What a nanobody needs to hold Glycomyces RidA

The target is RidA, an enamine deaminase from Glycomyces that clears reactive enamine intermediates, and the binder is a nanobody. Residues are numbered sequentially along each chain as shown.

Target sequence: MSELHPTGGYDHVTIVEPGRLAFLAGQCPVDAQERVVGVGDLDAQIERTAANCLAALAAAGARPEDVVRSVVYVVSGESRVVGGAWHRLAEHPELGPAFKAASTVTGVTALGYQDQLIEVDLTAKLPE
Starting nanobody: EVQLVESGGGLVQPGGSLRLSCAASGRTSSIYSMAWFRQAPGQEREFVAGIRVDYELTLYADSVRGRFTNSRDNSKNTLYLQMNSLRAEDTAVYYCAAGTRSSGGRMTRPESYVYWGQGTLVTVSS

Every structure and every binding outcome described here is computed, and none has been measured.

What does Y55L + T58E + T108I do to affinity for the target? In the starting design, the binder's Y55 packs on R80, G83, G84 and H87 of the target. T58 makes a backbone hydrogen bond to the target's R88, and T108 only grazes E91. The prediction is that the trio lowers affinity by a large margin, so the starting design remains the current lead. No reliable pose comes back for the variant, so its new contacts can't be read. Leucine has no polar group, which may suit this fairly polar patch poorly, but the three mutations can't be separated.

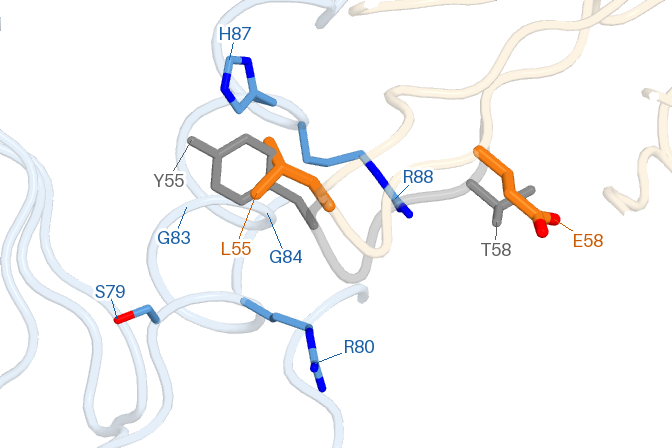
Y55L and T58E near the target's R80, H87 and R88, with the old side chains in gray, the new ones in orange and the target's residues in blue. Throughout, dashed lines are the polar contacts of just the one model drawn; a bond that most other predictions lack is treated as absent in the text.

Suppose there is only budget for variants that improve binding: does L59V + G105M + R106K qualify? The binder's L59 packs on the target's E91, and G105 lies lightly against G8 and E91. R106 does more, with a salt bridge to E91 and side-chain hydrogen bonds to the backbone of E91 and H92. The trio doesn't qualify; predicted binding goes down sharply and the lead is unchanged. The model can't place this variant dependably either. Lysine keeps the positive charge but has fewer hydrogen-bonding groups than arginine, which may be part of the cost.

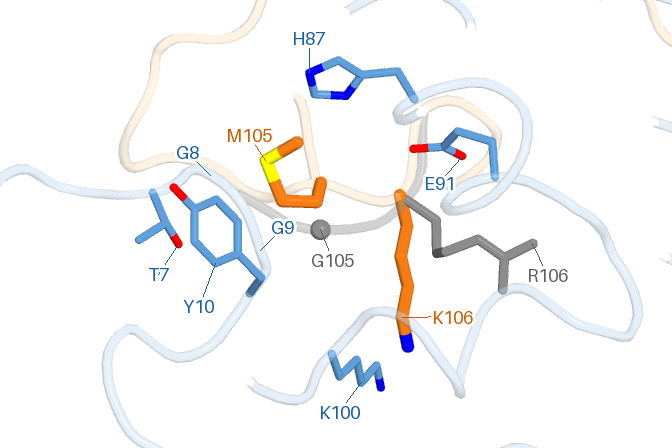
R106K and G105M laid onto the earlier design's pose, near the target's G8, E91 and K100.

What does S33A + Y55F + R101P do to the interaction with the target? S33 has no steady contact with the target. Y55 has the packing already described, and the binder's R101 packs on the target's P6 and T7. By prediction, the trio loosens the interaction, a plain loss rather than a drastic one, and the lead stays put. The new contacts are again too uncertain to describe. Proline is shorter than arginine and carries no charge, so it may cover P6 and T7 less well, though Y55F could be just as responsible.

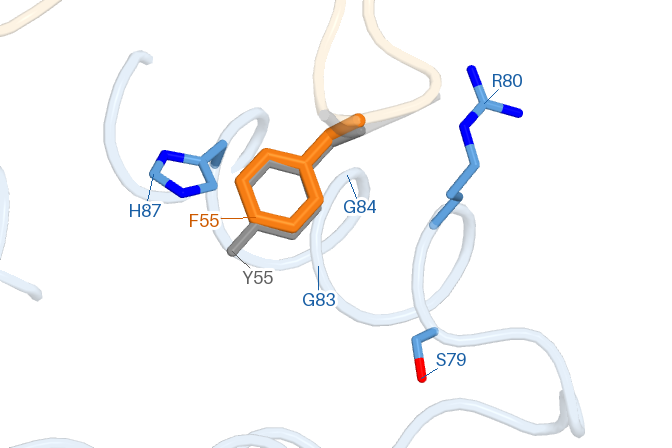
Y55F near the target's R80, G83, G84 and H87.

Does T58R + R101Q + T108D raise binding? It alters T58, with its backbone hydrogen bond to the target's R88, R101, which packs on P6 and T7, and T108, at the edge of E91. It doesn't; the model has it lowering binding heavily, and the lead holds. There is no trustworthy pose to inspect. One plausible problem is T108D, which brings a negative charge towards the target's negatively charged E91.

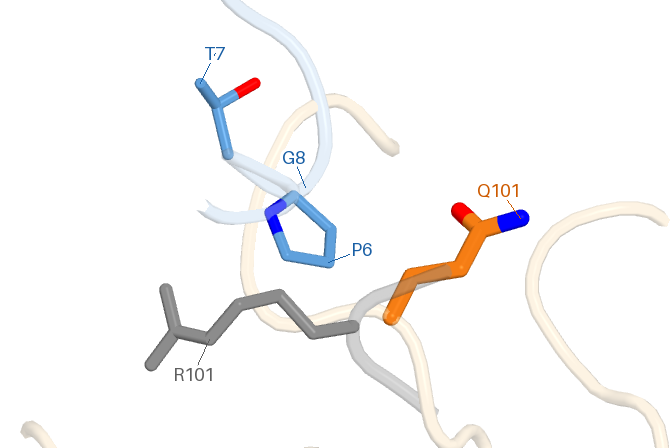
R101Q laid onto the earlier design's pose, near the target's P6, T7 and G8.

What is the best estimate for D54E + L57E: does it strengthen, weaken or preserve binding to the target? The binder's D54 just brushes the target's R80, while L57 packs on H87 and R88. It weakens binding, by this computed estimate, and by a lot; the lead is kept. With the pose unresolved, the reason has to be inferred. L57E swaps a greasy side chain for a charged one, which probably gives up the packing there.

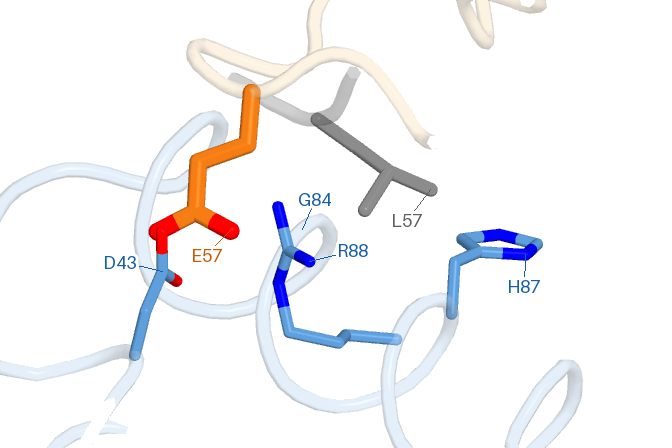
L57E laid onto the earlier design's pose, near the target's G84, H87 and R88.

What does R52H + Y55D do to affinity for the target? The binder's R52 packs on and hydrogen-bonds to the target's H87 and forms a salt bridge with E91. Y55 packs on R80, G83, G84 and H87. The pair is predicted to lower affinity greatly, leaving the starting design in the lead. The model offers no firm placement. Histidine is shorter than arginine and may not reach both H87 and E91, although Y55D may matter as much.

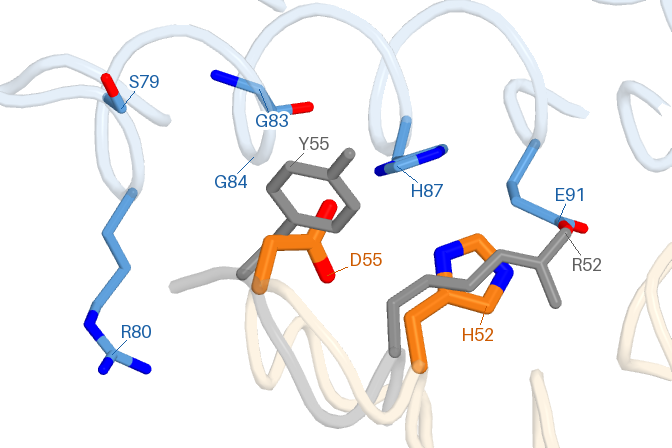
Y55D and R52H near the target's R80, H87 and E91.

Is R52Y + Y55T + G104S worth a budget reserved for improvements? It changes the same two CDR2 positions, 52 and 55, plus G104, which sits lightly against the target's G8. It qualifies; predicted binding goes up, and all three mutations carry forward in a new current lead. Y52 now packs on H87 and E91 and hydrogen-bonds to E91. T55 packs on G83, G84 and H87 and hydrogen-bonds to H87, while S104 packs on G8 and hydrogen-bonds to its backbone. E56 loses a backbone hydrogen bond with R80, and M107 its packing on E91. The new polar side chains probably repay those losses, though the trial doesn't say which matters most.

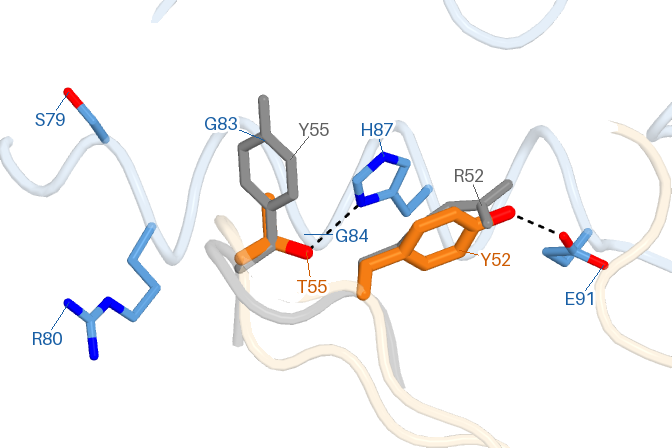
Y55T and R52Y near the target's G83, G84, H87 and E91.

What does Y32F + Y52N + R101S do to the interaction with the target? In the current lead, the binder's Y32 packs on the target's G8 and H87 and hydrogen-bonds to H87. Y52 has its contacts with H87 and E91. R101 packs on P6 and G8 and hydrogen-bonds to the backbone of T7. The trio loosens the interaction badly, according to the model, and the lead is retained. No pose is firm enough to show what replaces those contacts. Phenylalanine lacks the hydroxyl that tyrosine can offer H87, one likely loss among three.

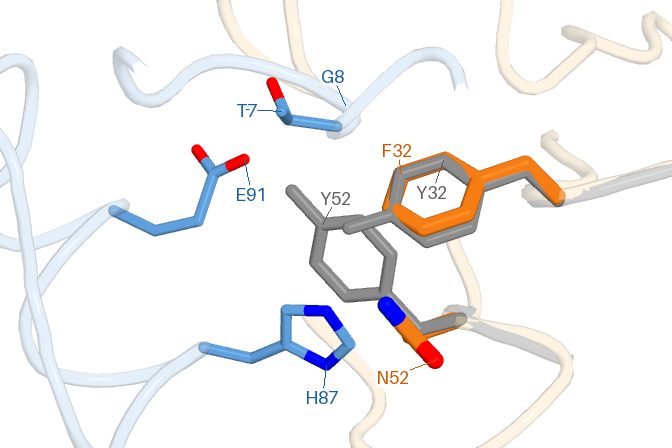
Y32F and Y52N laid onto the earlier design's pose, near the target's G8, H87 and E91.

Does D54Y + T55G + R106H raise binding? D54 lightly touches the target's R80 and H87. T55 packs on G83, G84 and H87 with a hydrogen bond to H87, and R106 packs on E91 and hydrogen-bonds to the backbone of E91 and H92. It doesn't; it lowers predicted binding by a wide margin, and the lead survives. The variant's own contacts remain unknown. Glycine has no side chain to pack or hydrogen-bond with, so T55G probably hurts, but its share can't be measured here.

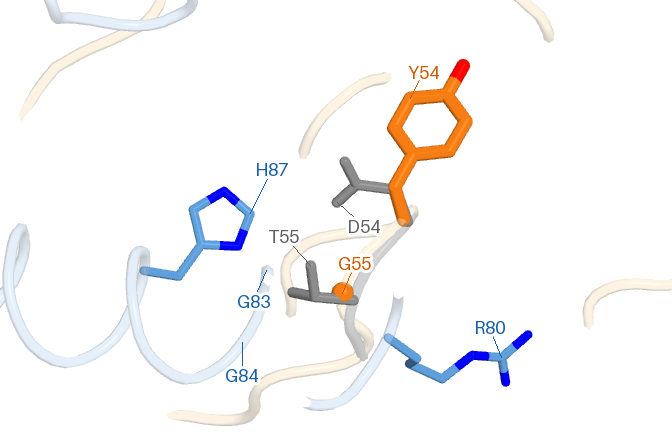
D54Y and T55G laid onto the earlier design's pose, near the target's R80, G83, G84 and H87.

Does T55I + L59Y + S104N strengthen, weaken or preserve binding, at best estimate? T55 has its contacts with the target's glycines and H87, L59 packs on E91, and S104 packs on G8 and hydrogen-bonds to its backbone. It weakens binding severely, by this modelled estimate, so nothing is carried forward. The model settles on no clear arrangement. Isoleucine can't replace threonine's side-chain hydrogen bond to H87, which is one reasonable explanation.

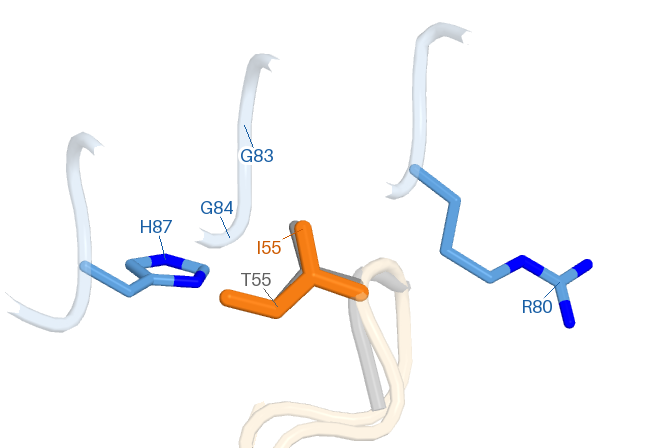
T55I laid onto the earlier design's pose, near the target's G83, G84 and H87.

What does E56Q + R106Q do to affinity for the target? The binder's E56 packs on the target's R80 and forms a salt bridge with it. R106 packs on E91 and holds the backbone of E91 and H92. The pair is expected to lower affinity strongly, and the lead is untouched. The resulting interface can't be described with any assurance. Glutamine is neutral, so both positions lose their charge, including the one that pairs with R80.

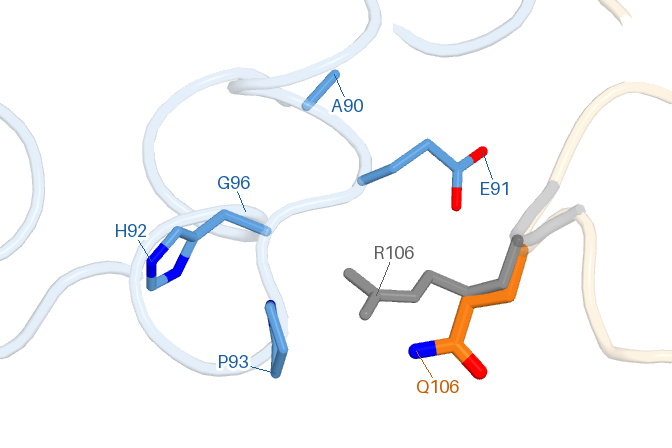
R106Q laid onto the earlier design's pose, near the target's A90, E91 and H92.

Would D54E + S104T earn a place in an improvements-only budget? Both mutations are small: D54 skims R80 and H87, and S104 packs on G8 and hydrogen-bonds to its backbone. It doesn't; predicted binding goes down, plainly but not drastically, and the lead stands. This time the contacts can be read. E54 grazes only R80, T104 merely skims G9, and R106 loses its hydrogen bond to the backbone of H92. Threonine's extra bulk may sit badly where serine fitted.

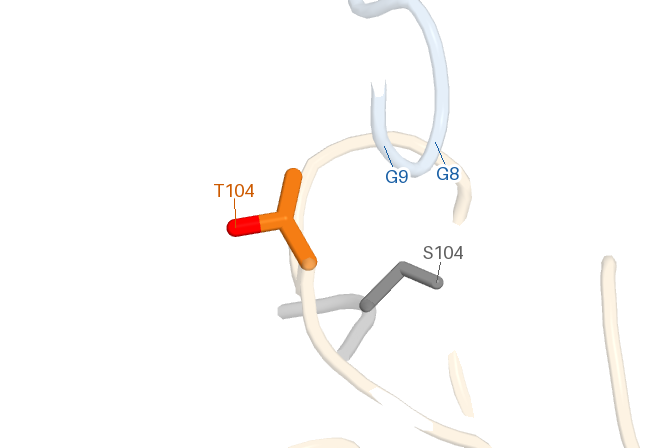
S104T near the target's G8 and G9.

What does E56D + L57F + R109S do to the interaction with the target? E56 packs on and salt-bridges R80, L57 packs on H87 and R88, and R109 has no steady contact. The trio tightens the interaction, by prediction, and all three mutations join the current lead. F57 now packs on H87, R88 and E91, and R106 gains a salt bridge with E91. Against that, D56 only grazes R80, L59 leaves E91, and S104 no longer packs on G8. The larger aromatic surface of F57 is a likely contributor; S109 still touches nothing steadily.

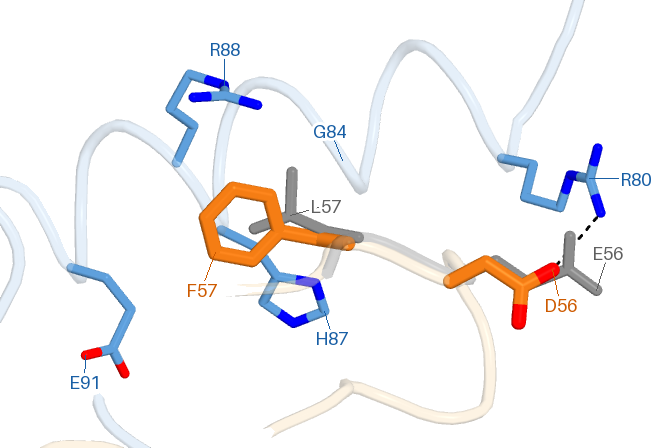
L57F and E56D near the target's R80, H87, R88 and E91.

Does T55F + R101P raise binding? T55 still packs on G83, G84 and H87 and hydrogen-bonds to H87. R101 packs on P6, hydrogen-bonds to the backbone of T7 and shares a backbone-to-backbone hydrogen bond with G8. It doesn't; the computed effect is a plain drop, and the lead is kept. F55 adds packing on R80, and D56 and S102 gain contacts, but P101 hardly meets P6 and G8, and R106 loses its hold on E91. Phenylalanine adds surface yet can't make threonine's hydrogen bond to H87.

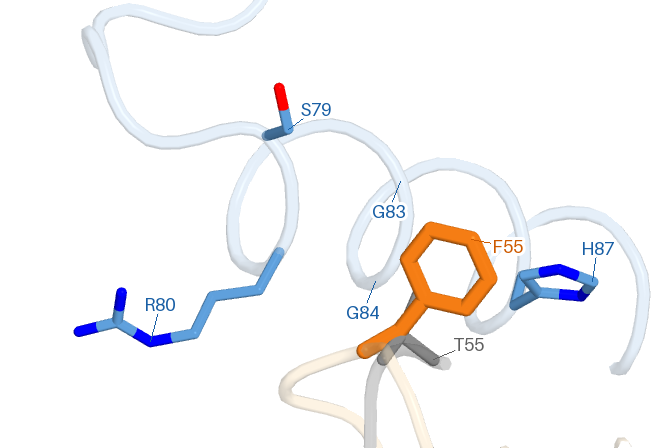
T55F near the target's R80, G83, G84 and H87.

Does S33A + R101P + V114P strengthen, weaken or preserve binding, at best estimate? S33 and V114 have no steady contact with the target, while R101 has the contacts just listed. It weakens binding by a large amount, in the model's estimate, and the lead remains. P101 still packs on P6 and keeps the backbone hydrogen bond with G8, but the side-chain bond to T7 is gone, as expected for proline. Y32 also stops packing on H87, and R106 loses the backbone of H92. These changes don't fully explain so large a fall.

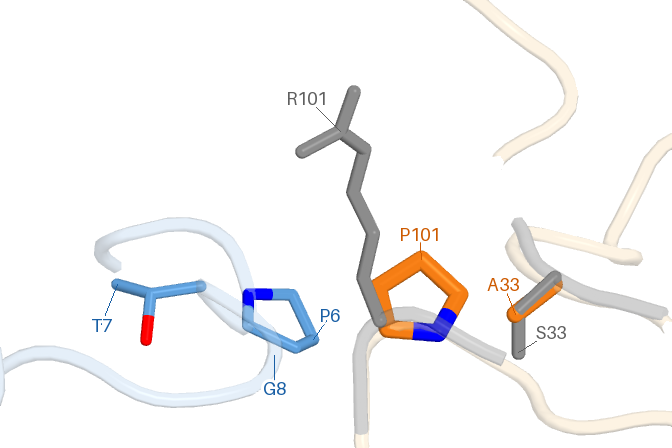
R101P and S33A, with the target's P6, T7 and G8 drawn.

What does S102G + T108R do to affinity for the target? S102 barely meets P6, and T108 has no steady contact. The pair is predicted to raise affinity, and both mutations enter the current lead. G102 forms a backbone-to-backbone hydrogen bond with T7, and R108 comes to the edge of E91. Y32 gains a hydrogen bond to the backbone of G8, and L59 packs on E91 again. R101 now packs on T7 but loses its hydrogen bonds to T7 and G8, and R106 loses one to the backbone of E91. R108's positive charge near negative E91 may help, though G102 could matter equally.

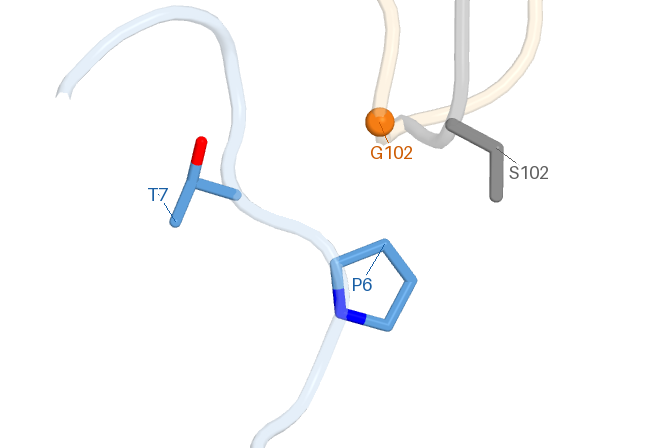
S102G near the target's P6 and T7.

With money only for improvements, does F57L + G102M + R106Y qualify? F57 packs on H87, R88 and E91, and G102 has its backbone bond with T7. R106 now packs on A90, E91 and K100 and hydrogen-bonds to the backbone of G9, A90 and F99. It doesn't; predicted binding falls steeply, and the lead is unchanged. The variant's pose is too doubtful to interpret. Tyrosine has fewer polar groups than arginine and no positive charge, so it probably can't replace R106's hydrogen bonds.

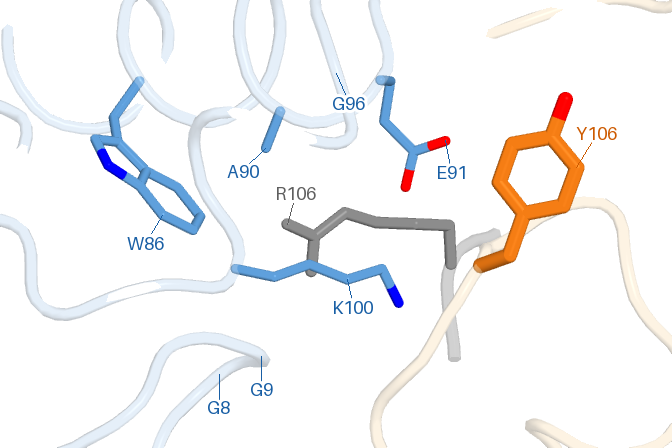
R106Y laid onto the earlier design's pose, near the target's G9, A90, E91 and K100.

The overall best is therefore the lead set by S102G + T108R, which also carries R52Y, Y55T, G104S, E56D, L57F and R109S. It is predicted to bind far better than the starting design.

Final nanobody: EVQLVESGGGLVQPGGSLRLSCAASGRTSSIYSMAWFRQAPGQEREFVAGIYVDTDFTLYADSVRGRFTNSRDNSKNTLYLQMNSLRAEDTAVYYCAAGTRGSSGRMRSPESYVYWGQGTLVTVSS

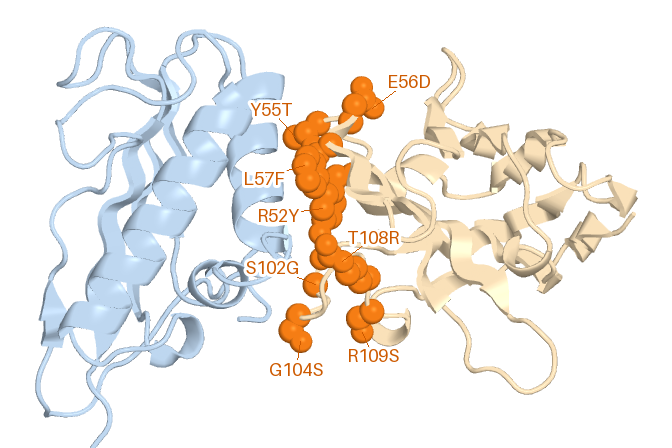
The whole final complex, with the target in pale blue, the binder in pale orange and the side chains that differ from the start as orange spheres.

What this target seems to want is a binder that surrounds H87 and E91 while also holding the loop from P6 to G9. At position 52, the predictions favor a long side chain that reaches both H87 and E91, and tyrosine does better than arginine in the set that tested it. Position 55 favors threonine, small and able to hydrogen-bond to H87; greasy, acidic or missing side chains there all sit in losing sets. Position 57 favors a broad aromatic over H87 and R88, not an acid. Position 56 favors an acid facing R80.

In CDR3, arginine at 106 looks hardest to replace: lysine, histidine, glutamine and tyrosine all appear in losing sets. Arginine at 101 is also best kept, as is serine at 104 once it is in place. Near E91, a positive charge at 108 looks safer than a negative one. Y32 is worth keeping for its contacts with G8 and H87. Since every trial combined mutations, these remain leanings of the model, not proven rules for single positions.